Researcher: The target is a SLAP domain-containing protein from Fictibacillus, possibly just one domain of it.

Target sequence: MQRLMFEQKWDQTISEQDRALITNLFEQSKHEEGAPVKFTFVRSALNHKGDLLVMCLLHHFGGETLTFSEQELTYYEKGSAVAQSVFTITHTALPPHTSMPWTFIFPKQTVMKQPTLAHGELRL

Starting nanobody: QVQLVESGGGLVQAGGSLRLSCAASGRTSSIKAMGWFRQAPGKEREFVAVVFIGLGVTDYAHSVKGRFTISRDNAKNTVYLQMNSLKPEDTAVYYCAVTFSWNILKGYDYWGQGTQVTVSS

Modelled complex:
């Protein structure tokens, strides 16, 4: 039984329309597809420094608490690697069978191709 | 069309605090990010802080990180800048800006008139 969780910080910044979008996306993507962790793309952006912001639903299907420690992730647009970086999530342990929105920030120096901000894919 | 009205500026002693507000009106549902900028006399306008709507991300200029906090009311078209531990070098006109683009490197689409912040030593 997969659950959708929002960190308090997200609840304070997310619009009613975005909450509905994320809830619908969760209902469509909450089923395991062979891997214990899955990323469902939501949107991407570029900040003032040129860092690439990639928002996804992070799905944890496993029965143990999940943490990210120095985990390498690669971001793709239309099959091409756009950015690759290492991430640690230390302040939030993800409970078993839980999905949450999360925005991964790829520093400008880790961006290998000009992002188009089209639909993309985050992979381990 | 978006109109932005800043408020909360004023005179404060070094070490003090101020809270700026920026109220947006008009076509606000398309706003992707709201930011604060400042311009001191004789200097170029510089980035201070930004909140991305619906990404759960805020960011800050290095010079204000740890002292300033940007926030937004979920139900509001209002962004705030809480400025703590103010220094004389924070003296500037502070501007609110918004963009309709997820690519904020292209700049911001609408700007407020600015509010003066003066920090005395």
């Amino acid at each position: 039984m997969q659950r959708l969780m929002f960190e308090q910080k997200w609840d304070q910044t997310i619009s009613e329309q975005d909450r509905a979008l994320i809830t619908n996306l969760f209902e469509q993507s909450k089923h395991e597809e062979g891997a214990p962790v899955k990323f469902t793309f939501v949107r991407s952006a570029l900040n003032h420094k040129g860092d690439l912001l990639v928002m996804c639903l992070l799905h944890h299907f496993g029965g143990e608490t999940l943490t990210f420690s120095e985990q390498e992730l690669t971001y793709y647009e239309k099959g091409s690697a756009v950015a690759q970086s290492v991430f640690t999530i230390t302040h939030t342990a993800l409970p078993p069978h839980t999905s949450m929105p999360w925005t991964f920030i790829f520093p400008k120096q880790t961006v290998m191709k000009q992002p188009t901000l089209a639909h993309g894919e985050l992979r381990l | 069309q978006v109109q932005l009205v800043e408020s909360g500026g004023g005179l404060v002693q070094a070490g003090g605090s101020l809270r700026l507000s920026c109220a947006a009106s008009g076509r606000t549902s398309s706003i992707k990010a709201m930011g604060w900028f400042r311009q001191a006399p004789g200097k170029e306008r510089e980035f201070v802080a930004v909140v991305f709507i619906g990404l759960g991300v805020t960011d800050y200029a290095h010079s204000v990180k740890g002292r300033f906090t940007i926030s937004r009311d979920n139900a509001k078209n209002t962004v705030y800048l809480q400025m703590n531990s103010l220094k004389p070098e924070d003296t500037a006109v502070y501007y609110c800006a918004v963009t309709f683009s997820w690519n904020i490197l292209k700049g911001y689409d609408y700007w407020g008139q600015g509010t003066q912040v003066t920090v005395s030593s």

With each chain numbered sequentially, rather than by an antibody scheme, how does the nanobody sit?

Modeller: All structures and outcomes here are computed, not measured. CDR2 rests on the target's Arg43, Leu53, Met55, Thr103 and Ile105. CDR3 runs along a target strand, pairing backbones with its Leu46. Binder Asp59 forms a salt bridge with target Lys49, and framework residues Phe47 and Asn74 add peripheral contacts.

Researcher: Binder Leu55 packs against target Arg43 and Met55, and its backbone hydrogen-bonds to target Thr103. Is predicted binding worse or better with L55T?

Modeller: Much worse. No reliable pose emerges. Threonine is probably too short and polar for this largely hydrophobic patch.

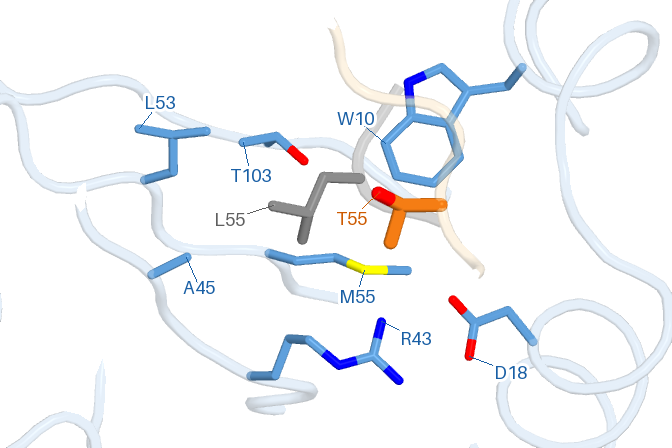
L55T near target Arg43, Met55 and Thr103, with the old side chain gray, the new one orange and target residues blue. Each close-up shows one of several predicted models, with close polar atoms joined by dashes; a bond that most other predictions lack is treated as absent in the text.

Researcher: Binder Phe52 touches target Asn47 and Leu53, while Gly54's backbone bonds to target Arg43. Is F52P+G54D a predicted improvement?

Modeller: No, a large step backward. Proline only grazes target Leu53. Aspartate bonds to target Ser15 but sits near Asp18, another negative charge. Lost packing and repulsion may both contribute.

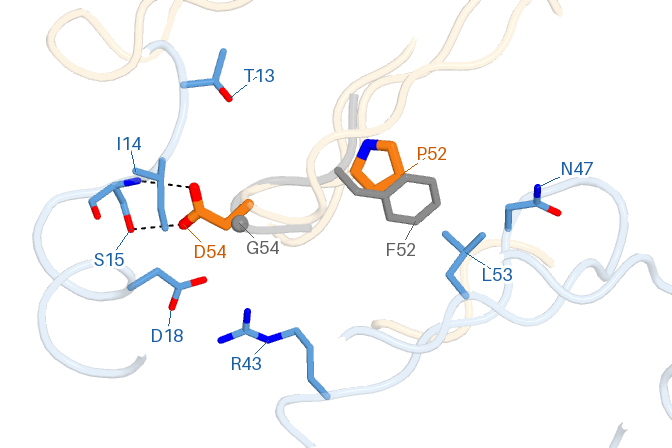
F52P+G54D near target Ser15, Asp18, Asn47 and Leu53.

Researcher: Binder Ile104 pairs backbones with target Leu46 and touches Asn47 and His48. If I introduce I104Y, does modelled binding go down?

Modeller: Yes, it drops. The pairing survives, but tyrosine trades target His48 for Ala45 and Leu46, and binder Val57 loses target Leu53. The ring's bulk may shift the fit.

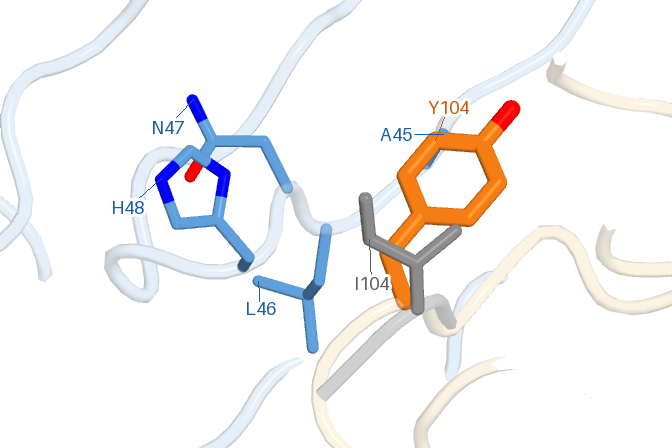
I104Y beside target Ala45, Leu46, Asn47 and His48.

Researcher: Does L55Y+I104P, at those same CDR2 packing and CDR3 pairing sites, push predicted affinity up or down?

Modeller: Sharply down, with no dependable pose. Proline lacks the backbone NH used in strand pairing, and tyrosine may crowd its site, but their effects cannot be separated.

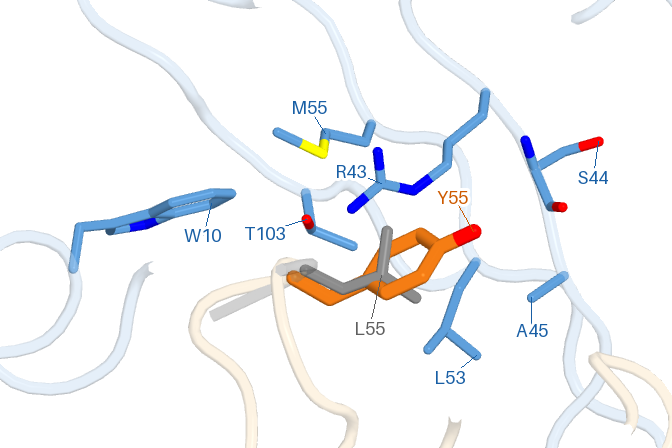
L55Y near target Arg43, Leu53, Met55 and Thr103.

Researcher: Binder Ile53 just brushes target Thr13 and Asp18, and Gly54 bonds to target Arg43. Does I53V+G54V reduce predicted affinity?

Modeller: Yes, it seems to decrease. Val53 makes no lasting contact, while Val54 touches target Asp18 and Met55. Binder Arg72 gains a salt bridge, but Asn74 loses its hydrogen bonds to the target backbone, suggesting an unfavorable shift.

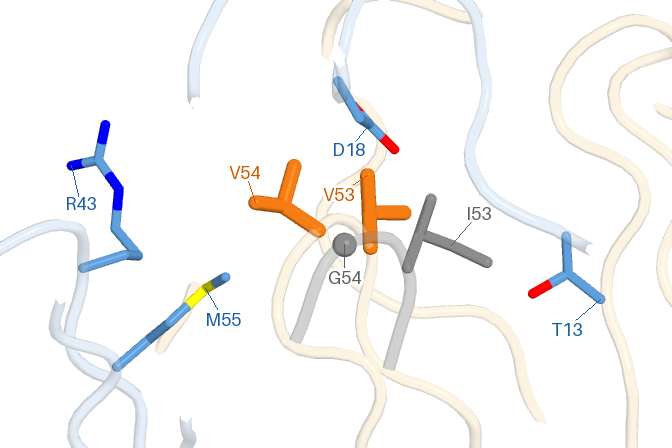
I53V+G54V near target Thr13, Asp18, Arg43 and Met55.

Researcher: Binder Trp102 lies against target Arg43 and Ala45 and pairs backbones with Leu46. Rate W102Y as positive, negative or null for predicted affinity.

Modeller: Positive, most likely, so it enters the working design. Tyrosine keeps those contacts and adds a hydrogen bond to target Arg43, while binder Asp59 gains one to target Asn47. A smaller ring with a hydroxyl plausibly suits the arginine's polar neighborhood.

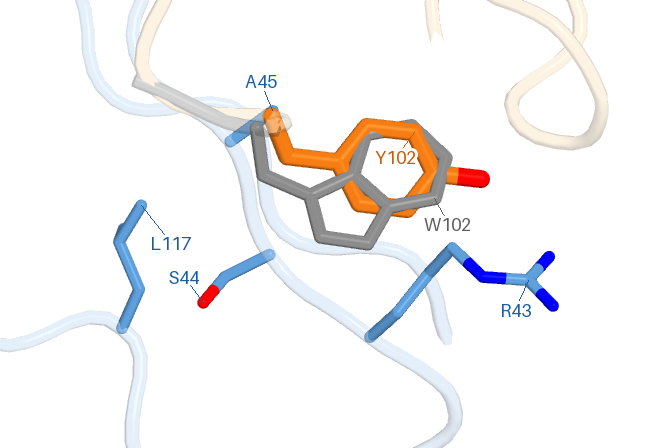
W102Y beside target Arg43, Ser44 and Ala45.

Researcher: Binder Gly54 now bonds to target Thr13 and Arg43, and Ile104 still touches target Asn47 and His48. Is predicted binding worse or better with G54N+I104T?

Modeller: Worse. Asparagine bonds to target Ser15, and threonine to the backbone of target Leu46 and His48. Those bonds may not repay the cost of shedding water and losing isoleucine's packing.

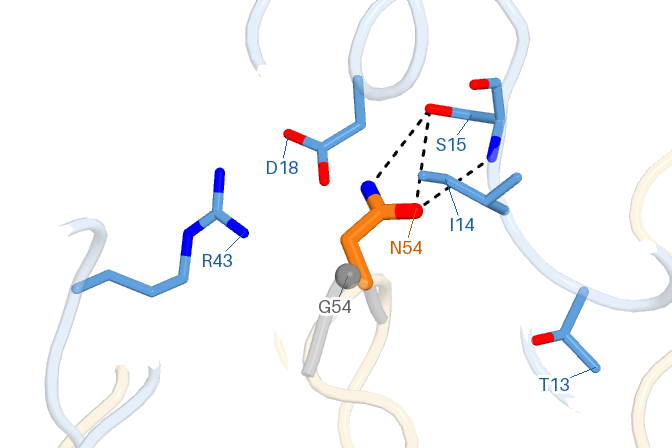
G54N near target Thr13, Ser15, Asp18 and Arg43.

Researcher: Binder Gly56's backbone bonds to target Thr13, and Ile104 lines the target strand. Is G56Q+I104L predicted to improve on the working design?

Modeller: Yes, an improvement, and both mutations stay. Glutamine reaches target Trp10. Leucine keeps the pairing and packs against target Leu46 and Asn47. Either new packing contact could be responsible.

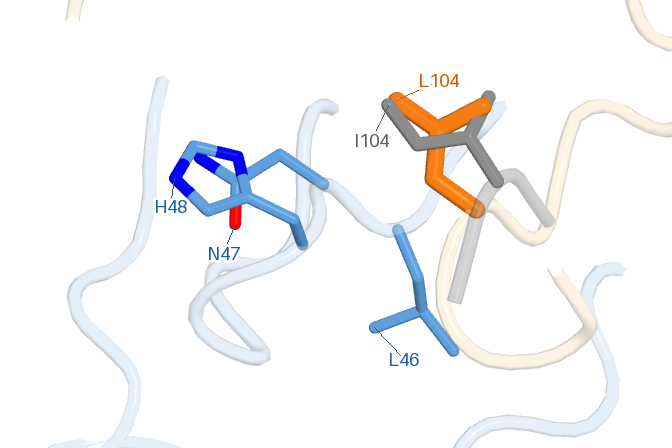
I104L beside target Leu46, Asn47 and His48.

Researcher: If I replace those two residues with Q56G+L104V, does modelled binding go down?

Modeller: No, it holds about steady, and the working design stands. Glycine scarcely meets target Trp10, while valine touches target Asn47 and His48. Binder Phe37 and Val50 also reach that histidine, perhaps compensating. Gln56 appears dispensable, at least alongside Val104.

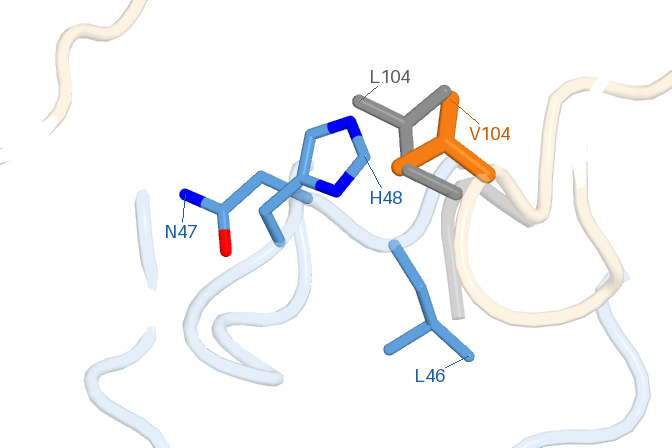
L104V beside target Leu46, Asn47 and His48.

Researcher: Binder Phe52 covers target Ala45, Asn47 and Leu53, and Leu105 meets target His48 and Gly50. Does F52T+L105Y push predicted affinity up or down?

Modeller: Far down. Threonine retains only target Leu53. Tyrosine leaves target His48, though it bonds to target Lys108 and the Asn47 backbone. Losing the phenyl ring's coverage is a plausible cause, but is not isolated.

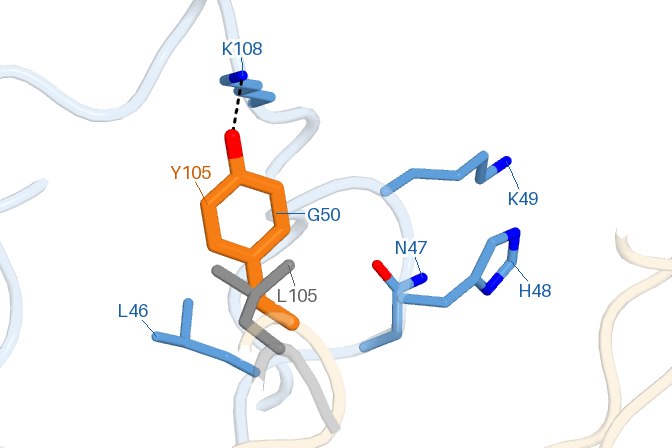
L105Y near target Asn47, His48, Gly50 and Lys108.

Researcher: Does L105R alone, at that His48 and Gly50 contact, reduce predicted affinity?

Modeller: No, it seems steady, and leucine stays. Arginine keeps both contacts, and binder Tyr108 gains a bond to target His48. That may offset placing a positive charge near target Lys108.

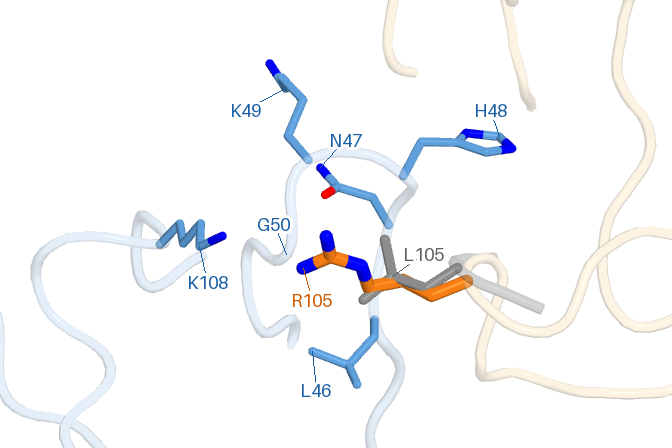
L105R near target His48, Gly50 and Lys108.

Researcher: Binder Gly54 bonds to target Arg43, and Asn103 touches target Leu46. Rate G54D+N103Y for predicted affinity: positive, negative or null?

Modeller: Strongly negative, most likely. Tyrosine adds contacts with target Leu117 and Gln114, but aspartate again lies near target Asp18. Repulsion would fit both Asp54 variants, though each carries a second mutation.

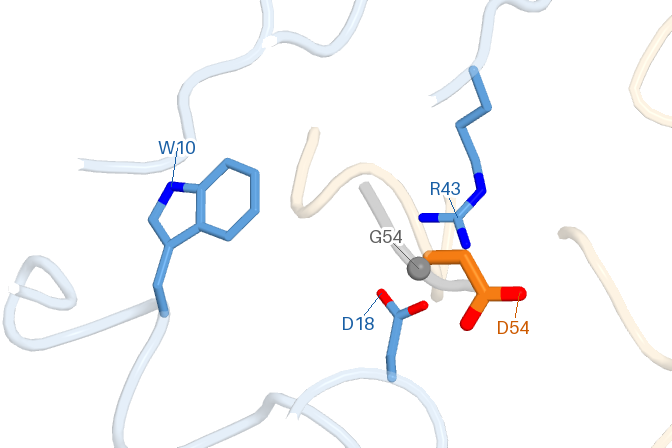
G54D near target Trp10, Asp18 and Arg43.

Researcher: Binder Phe52 spans target Ala45, Asn47 and Leu53, while Leu55 meets target Arg43 and Met55. Is modelled binding worse or better with F52Y+L55F?

Modeller: Worse. Phe55 touches more of the target sheet, but Tyr52 loses target Ala45, and binder Leu104 loses its packing on target Leu46. The extra bulk may displace neighboring contacts.

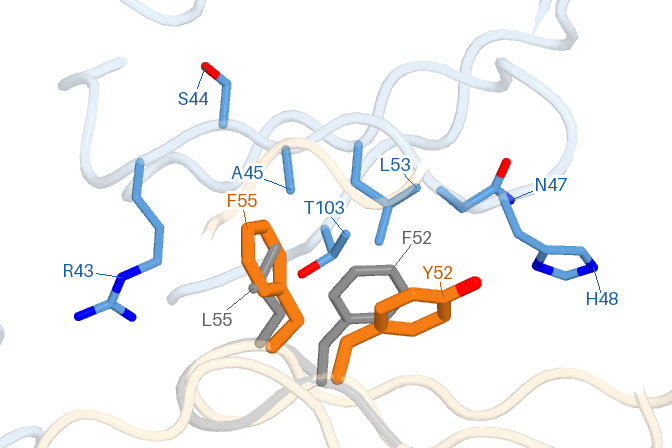
F52Y+L55F near target Arg43, Ala45, Asn47 and Leu53.

Researcher: Binder Gly54 has its backbone bond to target Arg43, and Tyr108 has no stable target contact. Is G54L+Y108W a predicted improvement?

Modeller: Yes, and both join the working design. Leu54 packs against target Asp18, Arg43 and Met55, while binder Leu55 gains target Ala45 and Leu53. Trp108 makes no lasting contact, so leucine filling space is the likelier explanation, though an indirect tryptophan effect remains possible.

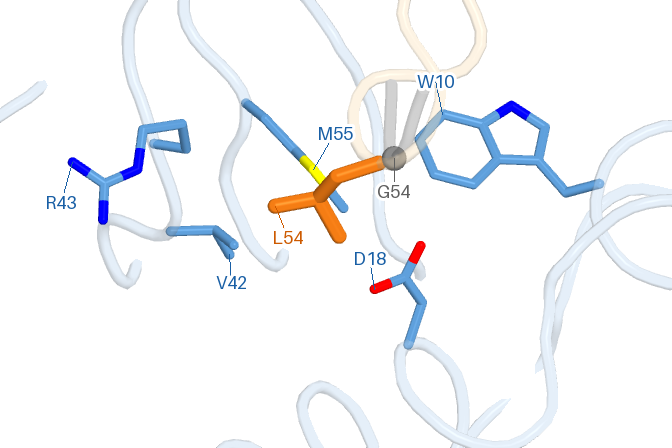
G54L near target Asp18, Arg43 and Met55.

Researcher: Binder Leu54 has those three partners, and Leu104 lies against target Leu46 and Asn47. With L54V+L104T, does predicted binding go down?

Modeller: Yes, steeply. Valine reaches only target Met55, and threonine again swaps packing for bonds to the target backbone. Both sites probably lose useful nonpolar contact.

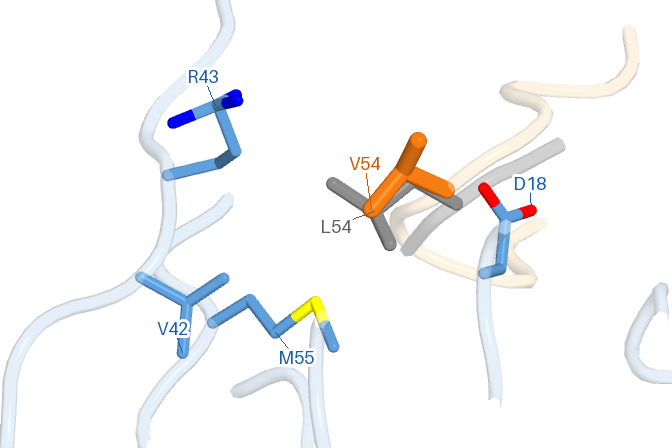
L54V near target Asp18, Arg43 and Met55.

Researcher: Binder Phe52 still covers target Ala45, Asn47 and Leu53, and Leu54 spans target Asp18, Arg43 and Met55. Does F52W+L54Y move predicted affinity up or down?

Modeller: Down. Tryptophan adds target Leu46, but tyrosine loses target Met55, and binder Leu55 and Asp59 each lose a packing contact. The larger rings may fit less snugly.

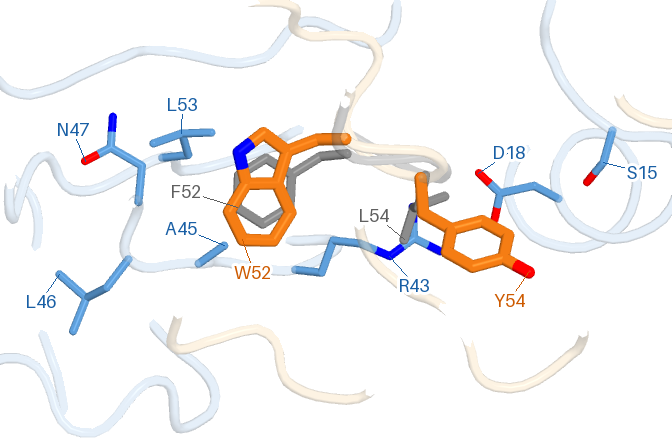
F52W+L54Y near target Asp18, Arg43, Leu46 and Leu53.

Researcher: Which design comes out best overall?

Modeller: The one carrying G54L+G56Q+W102Y+I104L+Y108W. It is predicted to bind far better than the start, with a confidently modelled interface.

Final sequence: QVQLVESGGGLVQAGGSLRLSCAASGRTSSIKAMGWFRQAPGKEREFVAVVFILLQVTDYAHSVKGRFTISRDNAKNTVYLQMNSLKPEDTAVYYCAVTFSYNLLKGWDYWGQGTQVTVSS

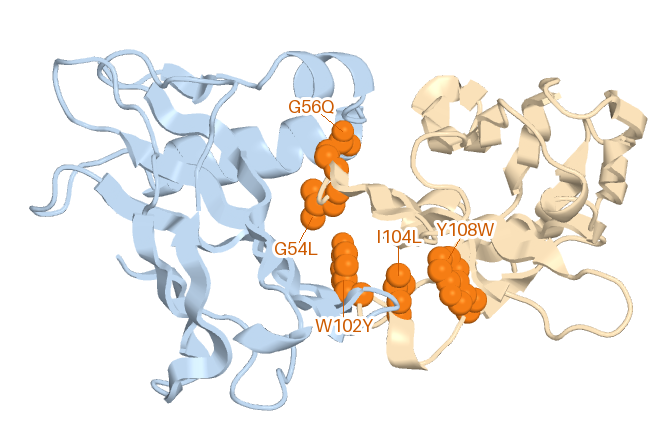
The whole final complex, with the target pale blue, the binder pale orange and side chains that differ from the start as orange spheres.

Researcher: What does this target want from a binder?

Modeller: In CDR2, the predictions favor Phe52, Leu54, Leu55 and Val57 as a nonpolar surface over target Arg43, Ala45, Leu53, Met55, Thr103 and Ile105. In CDR3, they favor backbone pairing with target Leu46, with tyrosine at binder position 102 and an aliphatic residue, such as leucine or valine, at 104. Tyr102's extra hydrogen bond is absent from the final model, so its shape may matter too. Binder Asp59 keeps its salt bridge to target Lys49, while binder positions 56 and 105 allow some variation.

The predictions disfavor threonine at binder position 55 and tyrosine at 104. Paired mutations also suggest avoiding negative charge near target Asp18, proline or threonine at binder positions 52 and 104, and oversized rings in CDR2. Well-fitted packing generally fares better here than extra bulk or hydrogen bonds gained at its expense.